A phenylalanine, paired with a second one next to it in a loop, is the most distinctive residue of this site on a putative cyclic phosphodiesterase from Roseobacter. The binder is a helical miniprotein of 79 residues. All structures here are modelled, and each effect comes from comparing predicted interfaces, not from measurement.

Target sequence: MDHNKPVPHSVWLCPQIGQGPPLTEEIAAYAQRFGTAVFEPHVTLLGDLRTAPQLTVAACRSLSGRLPKTTACISRVSQTADFFMSLFLDLDITEAVTSARAELASALGMALPQPFRPHLSLAYGLPAGEPGQQALQELSDRLVGQTLTLHELKVVFSAKEIAIEDWRAIHVEHLN

Starting binder: GVVDSPEAMAKRAFYKGKIDKVLDKMKANLDDDAAKAKLKKKFMPLAKKFGKLAKSKASKKEHQKLLFAMQRLTSKDPP

Predicted structure:
């Protein structure tokens, strides 16, 4: 193990749970049906970060005074072939979120990754063709048009190299 | 010599098919030699471990866990 390499991590915006769509329940249902992972509902602002985690925490603390809690609207239920974008909700977000993401990248001394597709995953790594067209339509009928309140900013030891059951938040900022 | 049960052979073939798809994703990233080399360093120990599991009576859950680890490594989108 190279002791000089920082632990990979992400910055997440997290929705308020217990209001609006039942995101935790949806994630648990897909995990039970398909044997996939359970994970916390979130929107990734930046991932695969290799900065010192304390620098990332400091950047998030500074940002939290300027980023209010915001709403996001579920615009579509979508899939791709990528493991971490297997079944997800596309989100219409406010400019405050886009600006916060750019400020974080700047504070960390990194180029802003592009393009940005704001989304919240319901399942990772589903088999091709799952959950099927009828299930997608039923999800869309239930969820599209609903809003989320993005109220927490988290620094999380999450990355493709880390087993999902070992992901853990190391810092949380509550947004006003 | 020693031949696995029909169930073990079917399980091995099923997961081999899944692993071949992961290898195809790796080949799709051939245009970036640095990324390819980094991915190969992370991927090869898992593929070797999978080969050992395929010759054993390891559970479906153990095979799936290892397959997901390999699939995660091919992801372009950070979690």
């Amino acid at each position: 193990m190279d002791h000089n390499k920082p632990v990979p991590h992400s910055v997440w915006l997290c929705p308020q749970i217990g209001q609006g769509p039942p995101l935790t329940e949806e994630i648990a249902a897909y995990a039970q049906r398909f044997g996939t992972a359970v994970f916390e509902p979130h929107v990734t602002l930046l991932g695969d970060l290799r900065t010192a985690p304390q620098l990332t925490v400091a950047a998030c603390r500074s940002l939290s005074g300027r980023l209010p809690k915001t709403t996001a609207c579920i615009s579509r239920v979508s899939q791709t072939a990528d493991f971490f974008m297997s079944l997800f909700l596309d989100l219409d977000i406010t400019e405050a979120v886009t600006s916060a993401r750019a400020e974080l990248a700047s504070a960390l001394g990194m180029a802003l990754p592009q393009p940005f597709r704001p989304h919240l995953s319901l399942a990772y790594g589903l088999p091709a063709g799952e959950p099927g067209q009828q299930a997608l339509q039923e999800l869309s009928d239930r969820l599209v048009g609903q809003t989320l309140t993005l109220h927490e900013l988290k620094v999380v030891f999450s990355a493709k190299e880390i087993a999902i059951e070992d992901w853990r938040a190391i810092h949380v900022e509550h947004l006003n | 010599g020693v031949v696995d049960s029909p169930e073990a052979m079917a399980k091995r073939a099923f997961y081999k098919g899944k692993i071949d798809k992961v290898l195809d994703k790796m080949k799709a990233n051939l245009d970036d030699d640095a990324a390819k080399a980094k991915l190969k360093k992370k991927f090869m120990p898992l593929a070797k471990k999978f080969g050992k599991l395929a010759k054993s009576k390891a559970s479906k859950k153990e095979h799936q866990k290892l397959l997901f680890a390999m699939q995660r490594l091919t992801s372009k989108d950070p979690p």

The binder's third helix lies against the target's F83 and F84, and its C-terminal tail runs past the target's D82 toward W167. Each step changes the current lead, which at first is the starting design.

## Step 1: S75->M + P78->H

Both substitutions fall in the binder's tail. S75 hydrogen-bonds to the target's D82, rests against F84 and bonds through its backbone to K160, while P78 touches the target's G47 and D48. The variant is predicted to bind far less strongly, and is dropped. The model cannot place it reliably on the target. Both new side chains are bulkier and may crowd the tail, but their effects cannot be separated.

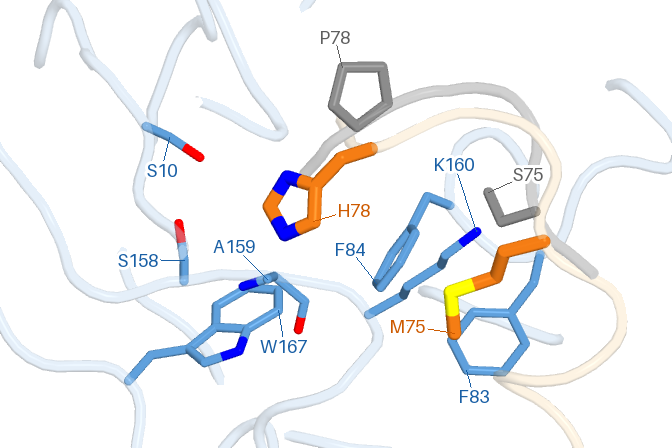
S75->M + P78->H near the target's F83, F84 and K160, with old side chains in gray, new ones in orange and target residues in blue. Each close-up shows one of several predicted models, with close polar atoms joined by dashes; the description keeps to bonds found in a majority of the models.

## Step 2: S75->Q

Glutamine offers a longer polar side chain in place of the serine that bonds to the target's D82. With S75->Q in place, the target is predicted to be engaged far worse than by the current lead. No dependable bound arrangement emerges. Since glutamine can also donate hydrogen bonds, polarity alone seems insufficient, and the space beside the target's D82 and F84 may be too tight for it.

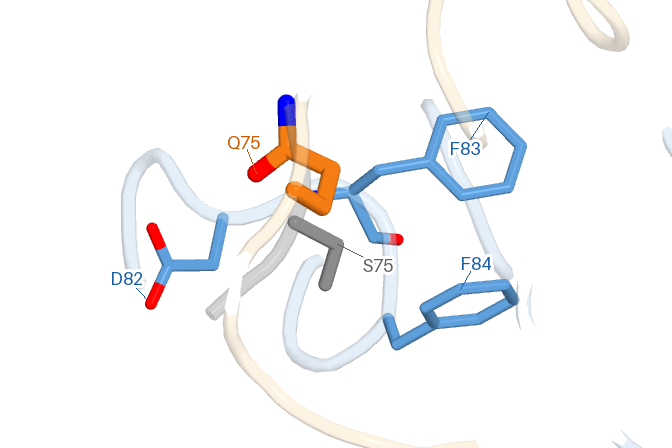
S75->Q with the target's D82, F83 and F84.

## Step 3: F68->I + S75->R

The binder's F68, in the third helix, lies on the target's T36 and F83. It becomes isoleucine, while the serine facing the target's D82 becomes arginine. In this variant, the binder's modelled hold on the target is much weaker, and its position is uncertain. Arginine could in principle pair with the aspartate, but its size may prevent that. The lost aromatic ring could also contribute.

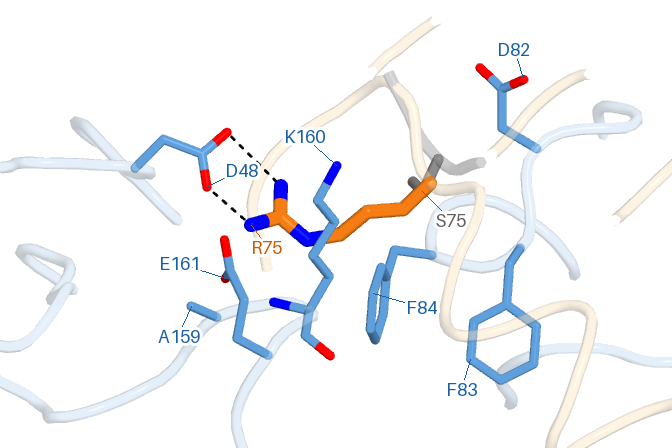
S75->R amid the target's D82, F83, F84 and K160.

## Step 4: D77->R

The tail's D77 touches the target's D82 and M85, bringing two negative charges close together. The prediction places D77->R about level with the current lead, which stays. Arginine keeps both contacts and removes the like-charge pairing, but forms no salt bridge. Elsewhere, the binder's P79 gains a contact with the target's S158 and loses its bond to W12, and the binder's R72 and P78 each lose a contact. Either the repulsion costs little or these shifts offset its relief.

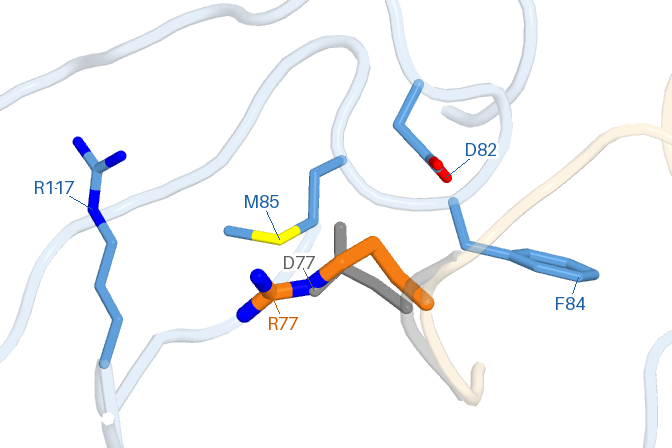
D77->R beside the target's D82, F84 and M85.

## Step 5: S75->H + P79->Y

Histidine replaces the serine next to the target's D82, and tyrosine replaces the binder's last residue. That proline nestles against the target's F84, A159 and W167, with backbone hydrogen bonds to S10, W12 and S158. This binder is a much weaker predicted hit than the current lead, and the model finds no convincing placement for it. Either large ring could be responsible, since both enter closely surrounded positions.

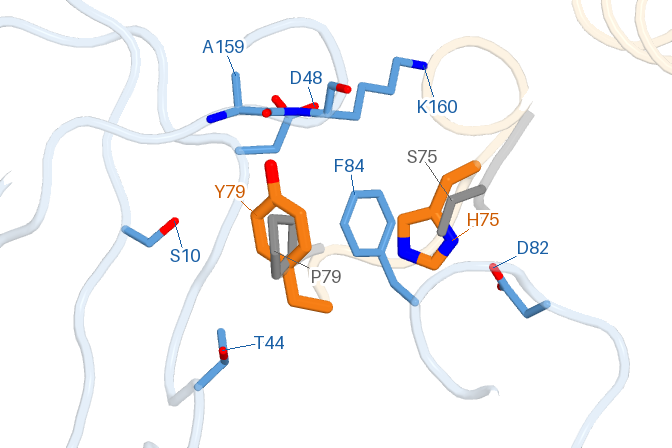
S75->H + P79->Y with the target's S10, D82, F84, A159 and K160.

## Step 6: E62->M

E62 sits in the binder's third helix and has no lasting contact with the target. The E62->M variant is expected to bind far more strongly, and becomes the current lead.

Methionine makes no steady contact either. The binder's L30 now meets the target's K160 and E161, and its K36 approaches the like-charged K160. The binder's K25 loses a hydrogen bond to the target's A81 backbone, and its K42 no longer rests on E161 or sits near the like-charged R50. These shifts do not clearly explain so large a gain. Methionine may alter how the binder's helices settle together.

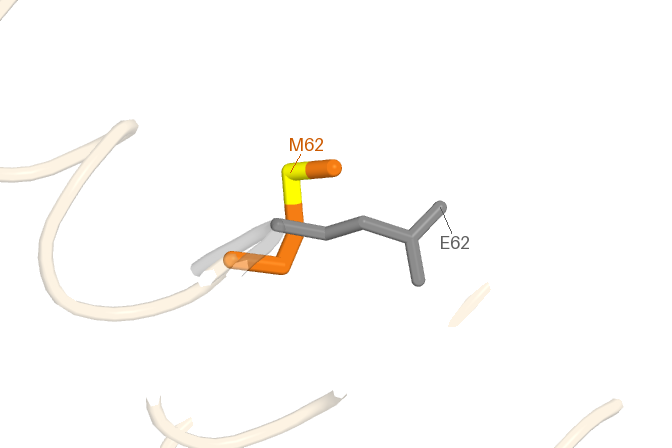
E62->M, with no target residue close enough to be drawn.

## Step 7: S75->T

Threonine adds one methyl group to the serine whose hydroxyl bonds to the target's D82. With S75->T in place, the target is expected to be engaged worse than by the current lead. The contact with the target's F84 and the backbone bond to K160 survive, but the hydrogen bond to D82 goes, as does the close fit of the binder's D77 against D82. The methyl may turn the hydroxyl away. Together with the larger replacements, this suggests a position with room for little beyond serine.

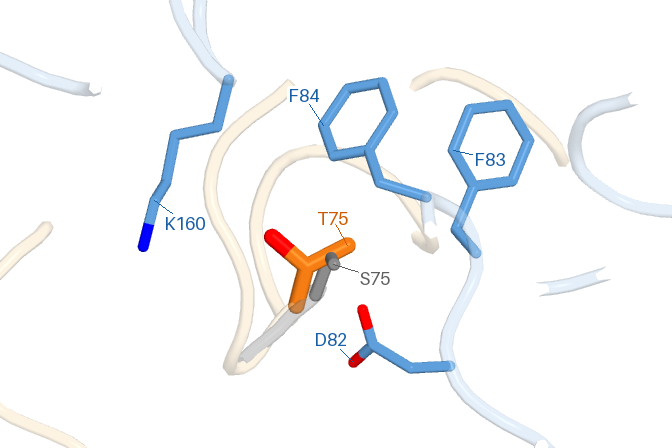
S75->T among the target's D82, F83, F84 and K160.

## Step 8: L73->D + P79->Y

The binder's L73, late in the third helix, leans on the target's E161. In the current lead, P79 still touches the target's F84, A159 and W167, and its backbone bonds to T44. In the double variant, the predicted hold on the target is far weaker, with no trustworthy bound structure. Aspartate would put a negative charge near the target's glutamate, and tyrosine may overfill the terminal pocket, but neither substitution is tested alone.

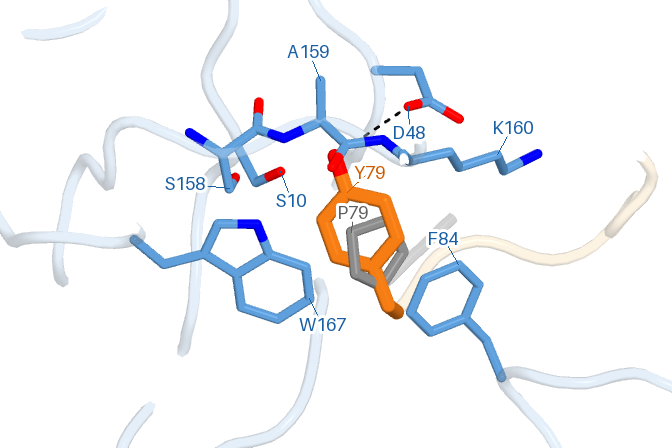
P79->Y near the target's S10, F84, A159 and W167.

## Step 9: R72->N

From the third helix, the binder's R72 stretches across the target's F83, F84 and I164 and hydrogen-bonds to the K160 backbone. Modelling places R72->N far below the current lead. Asparagine still touches both phenylalanines but reaches neither I164 nor the K160 backbone. The binder's L30 also leaves the target's K160 and E161, while its K27 picks up E161. A short polar side chain probably cannot cover the surface that arginine's long stem does.

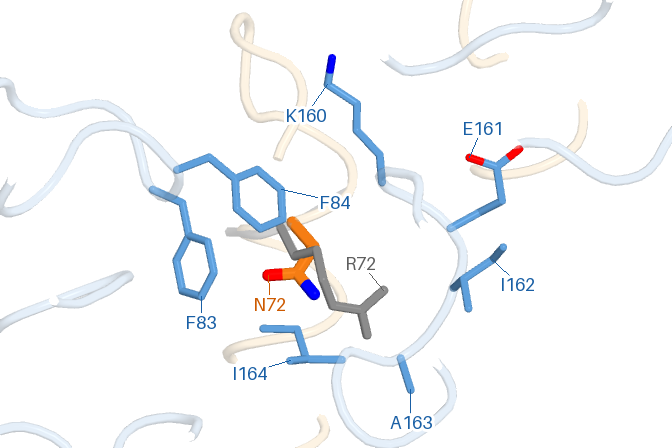
R72->N with the target's F83, F84, K160 and I164.

## Step 10: Q71->E

The binder's Q71, also in the third helix, rests against the target's F83. Glutamate has nearly the same shape but carries a negative charge. The binder with Q71->E is predicted to be a comparable hit to the current lead, and is not carried forward. The F83 contact persists, which suggests that it relies on the carbon stem the two residues share.

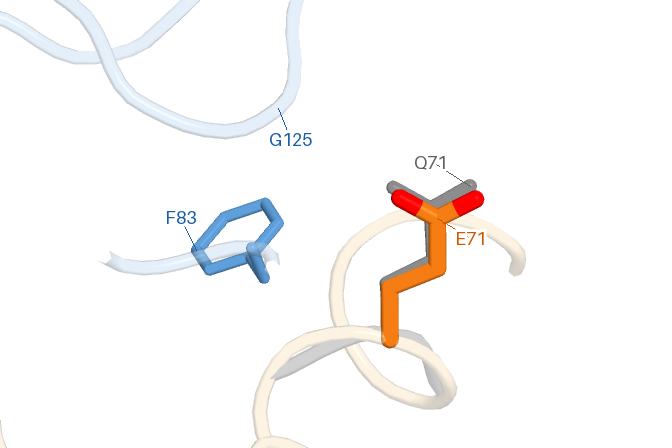
Q71->E beside the target's F83 and G125.

## Step 11: Q71->I

The same glutamine, lying against the target's F83, now becomes a branched hydrophobic residue. The Q71->I variant is predicted to bind less strongly than the current lead. Isoleucine still touches F83, and the binder's K27 gains a contact with the target's E161, so the contacts do not explain the drop. Branching close to the backbone may suit this helical position less well than the flexible stem of glutamine or glutamate.

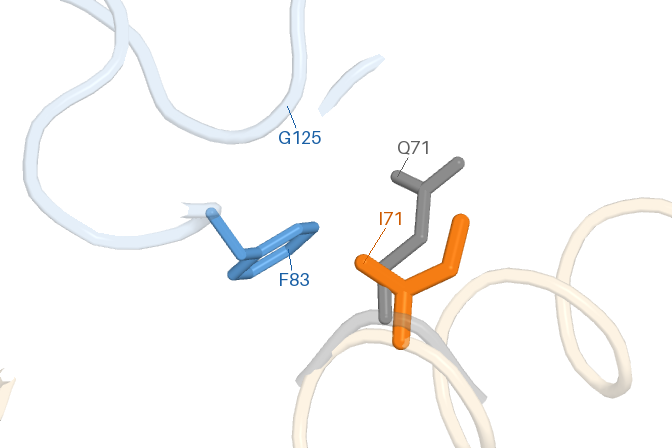
Q71->I next to the target's F83 and G125.

## Step 12: R72->M

Methionine is long and flexible like the arginine that spans the target's F83, F84 and I164, but it lacks the charged tip that bonds to the K160 backbone. With R72->M in place, the modelled target is engaged about as well as by the current lead, which stays. All three hydrophobic contacts remain, though the hydrogen bond is gone. Set against asparagine, this implies that nonpolar reach toward the target's I164 matters more than charge or that bond.

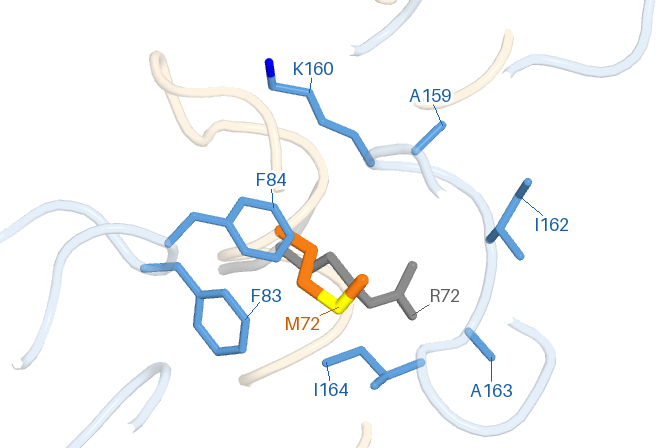
R72->M with the target's F83, F84, K160 and I164.

## Step 13: R72->E + D77->L

The arginine that reaches the target's I164 becomes glutamate. Leucine replaces the binder's D77, which touches the target's D82 and M85 and, in the current lead, bonds to D82 through its backbone. In this variant, the binder's computed hold on the target is much weaker.

Glutamate keeps both phenylalanine contacts but loses the target's I164 and the K160 bond. Leucine keeps its packing without the backbone bond, and the binder's S75 loses its own backbone bond to K160. The shorter reach at position 72 echoes asparagine, although leucine may share the responsibility.

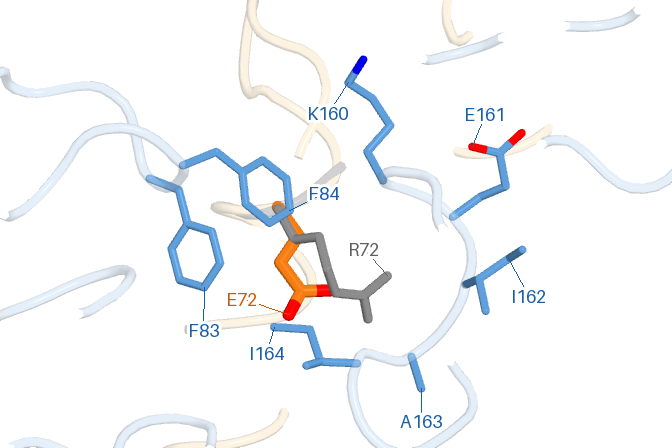
R72->E near the target's F83, F84, K160 and I164.

## Step 14: P79->S

Serine replaces the terminal proline that lies against the target's F84, A159 and W167 and bonds to T44. The prediction puts P79->S roughly level with the current lead, so proline is retained. Serine keeps those contacts and adds hydrogen bonds to the target's S10 and S158. The target's K160 gains a backbone bond from the binder's D77, but loses the one from S75 and its contact with L30. The pocket seems to accept either small residue, and the extra bonds bring no evident net benefit.

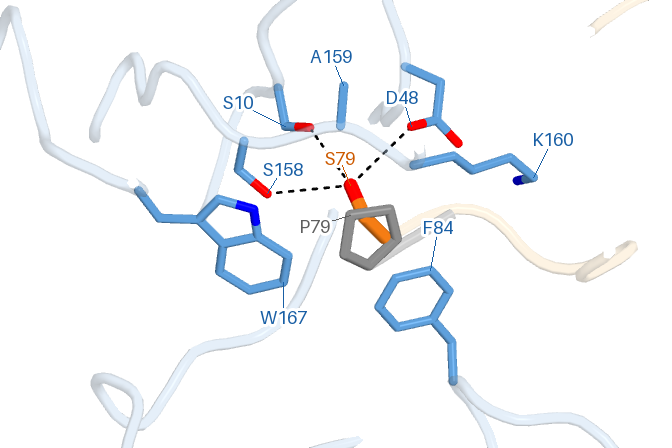
P79->S among the target's S10, F84, S158, A159 and W167.

## Step 15: R12->M + P78->V

The binder's R12, in the first helix, makes no consistent contact with the target. In the current lead, P78 touches only the target's G47. The binder with R12->M + P78->V is a stronger predicted hit, and becomes the current lead.

Methionine likewise stays off the interface, while valine meets both G47 and D48 of the target. The binder's D77 loses its backbone bond to D82. Valine may let the tail settle more closely, but an indirect effect of methionine is also possible, so neither can be given the credit.

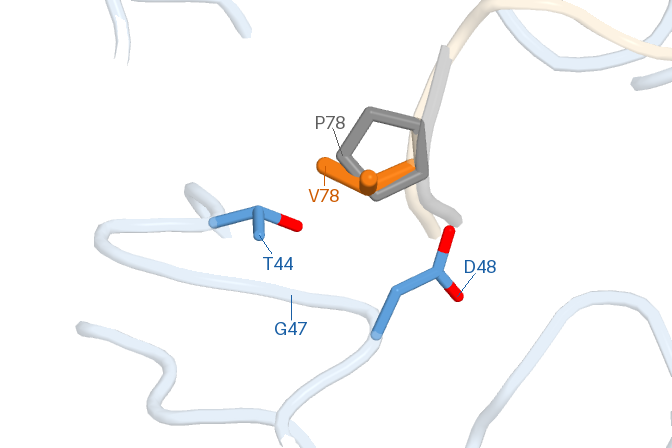
P78->V with the target's T44, G47 and D48.

## Step 16: F68->G

The binder's F68 now covers the target's T36, F83 and G125, and glycine removes its side chain entirely. The F68->G variant is expected to bind far less strongly, and is discarded. Glycine only grazes F83, and the binder's K61 loses its hydrogen bond to the target's G35 backbone. The likely cost is the lost aromatic packing, perhaps compounded by glycine's tendency to loosen a helix.

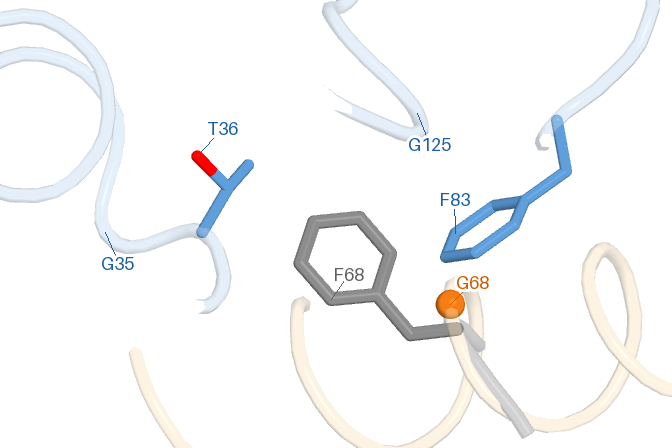
F68->G beside the target's G35, T36, F83 and G125.

## What this target wants from a binder

The best design carries R12->M + E62->M + P78->V. It is predicted to bind far more strongly than the starting design, and its interface is modelled with confidence.

Final binder: GVVDSPEAMAKMAFYKGKIDKVLDKMKANLDDDAAKAKLKKKFMPLAKKFGKLAKSKASKKMHQKLLFAMQRLTSKDVP

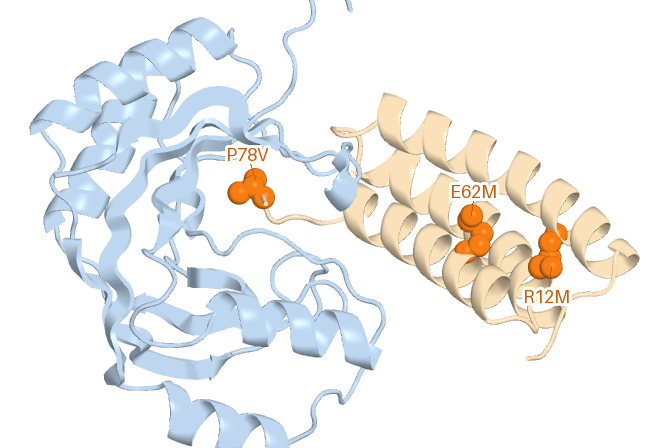
The final complex, with the target in pale blue, the binder in pale orange and the side chains that differ from the start as orange spheres.

The predictions favor a helix that covers the target's F83 and F84. Binder position 68 suits a large side chain such as phenylalanine. Position 72 needs length and a nonpolar stem to reach the target's I164, which arginine and methionine both supply. Position 71 does better with glutamine or glutamate than with isoleucine. Around this core, the binder's K65 forms a salt bridge with the target's E165, and its K61 and Q64 bond to the backbone of G35 and F34, though none of the three was varied.

In the tail, the predictions favor serine at 75, bonded to the target's D82, and a small residue, proline or serine, at 79 against W167. Position 77 tolerates either charge. Away from the interface, methionine at 62 gives the largest predicted gain, for reasons that remain unclear, while methionine at 12 and the tail's valine at 78 are supported only as a pair.

The changes to avoid are anything larger than serine at 75, a shorter polar residue at 72 and glycine at 68. Tyrosine at 79 and aspartate at 73 are also suspect, though each appears only alongside another substitution.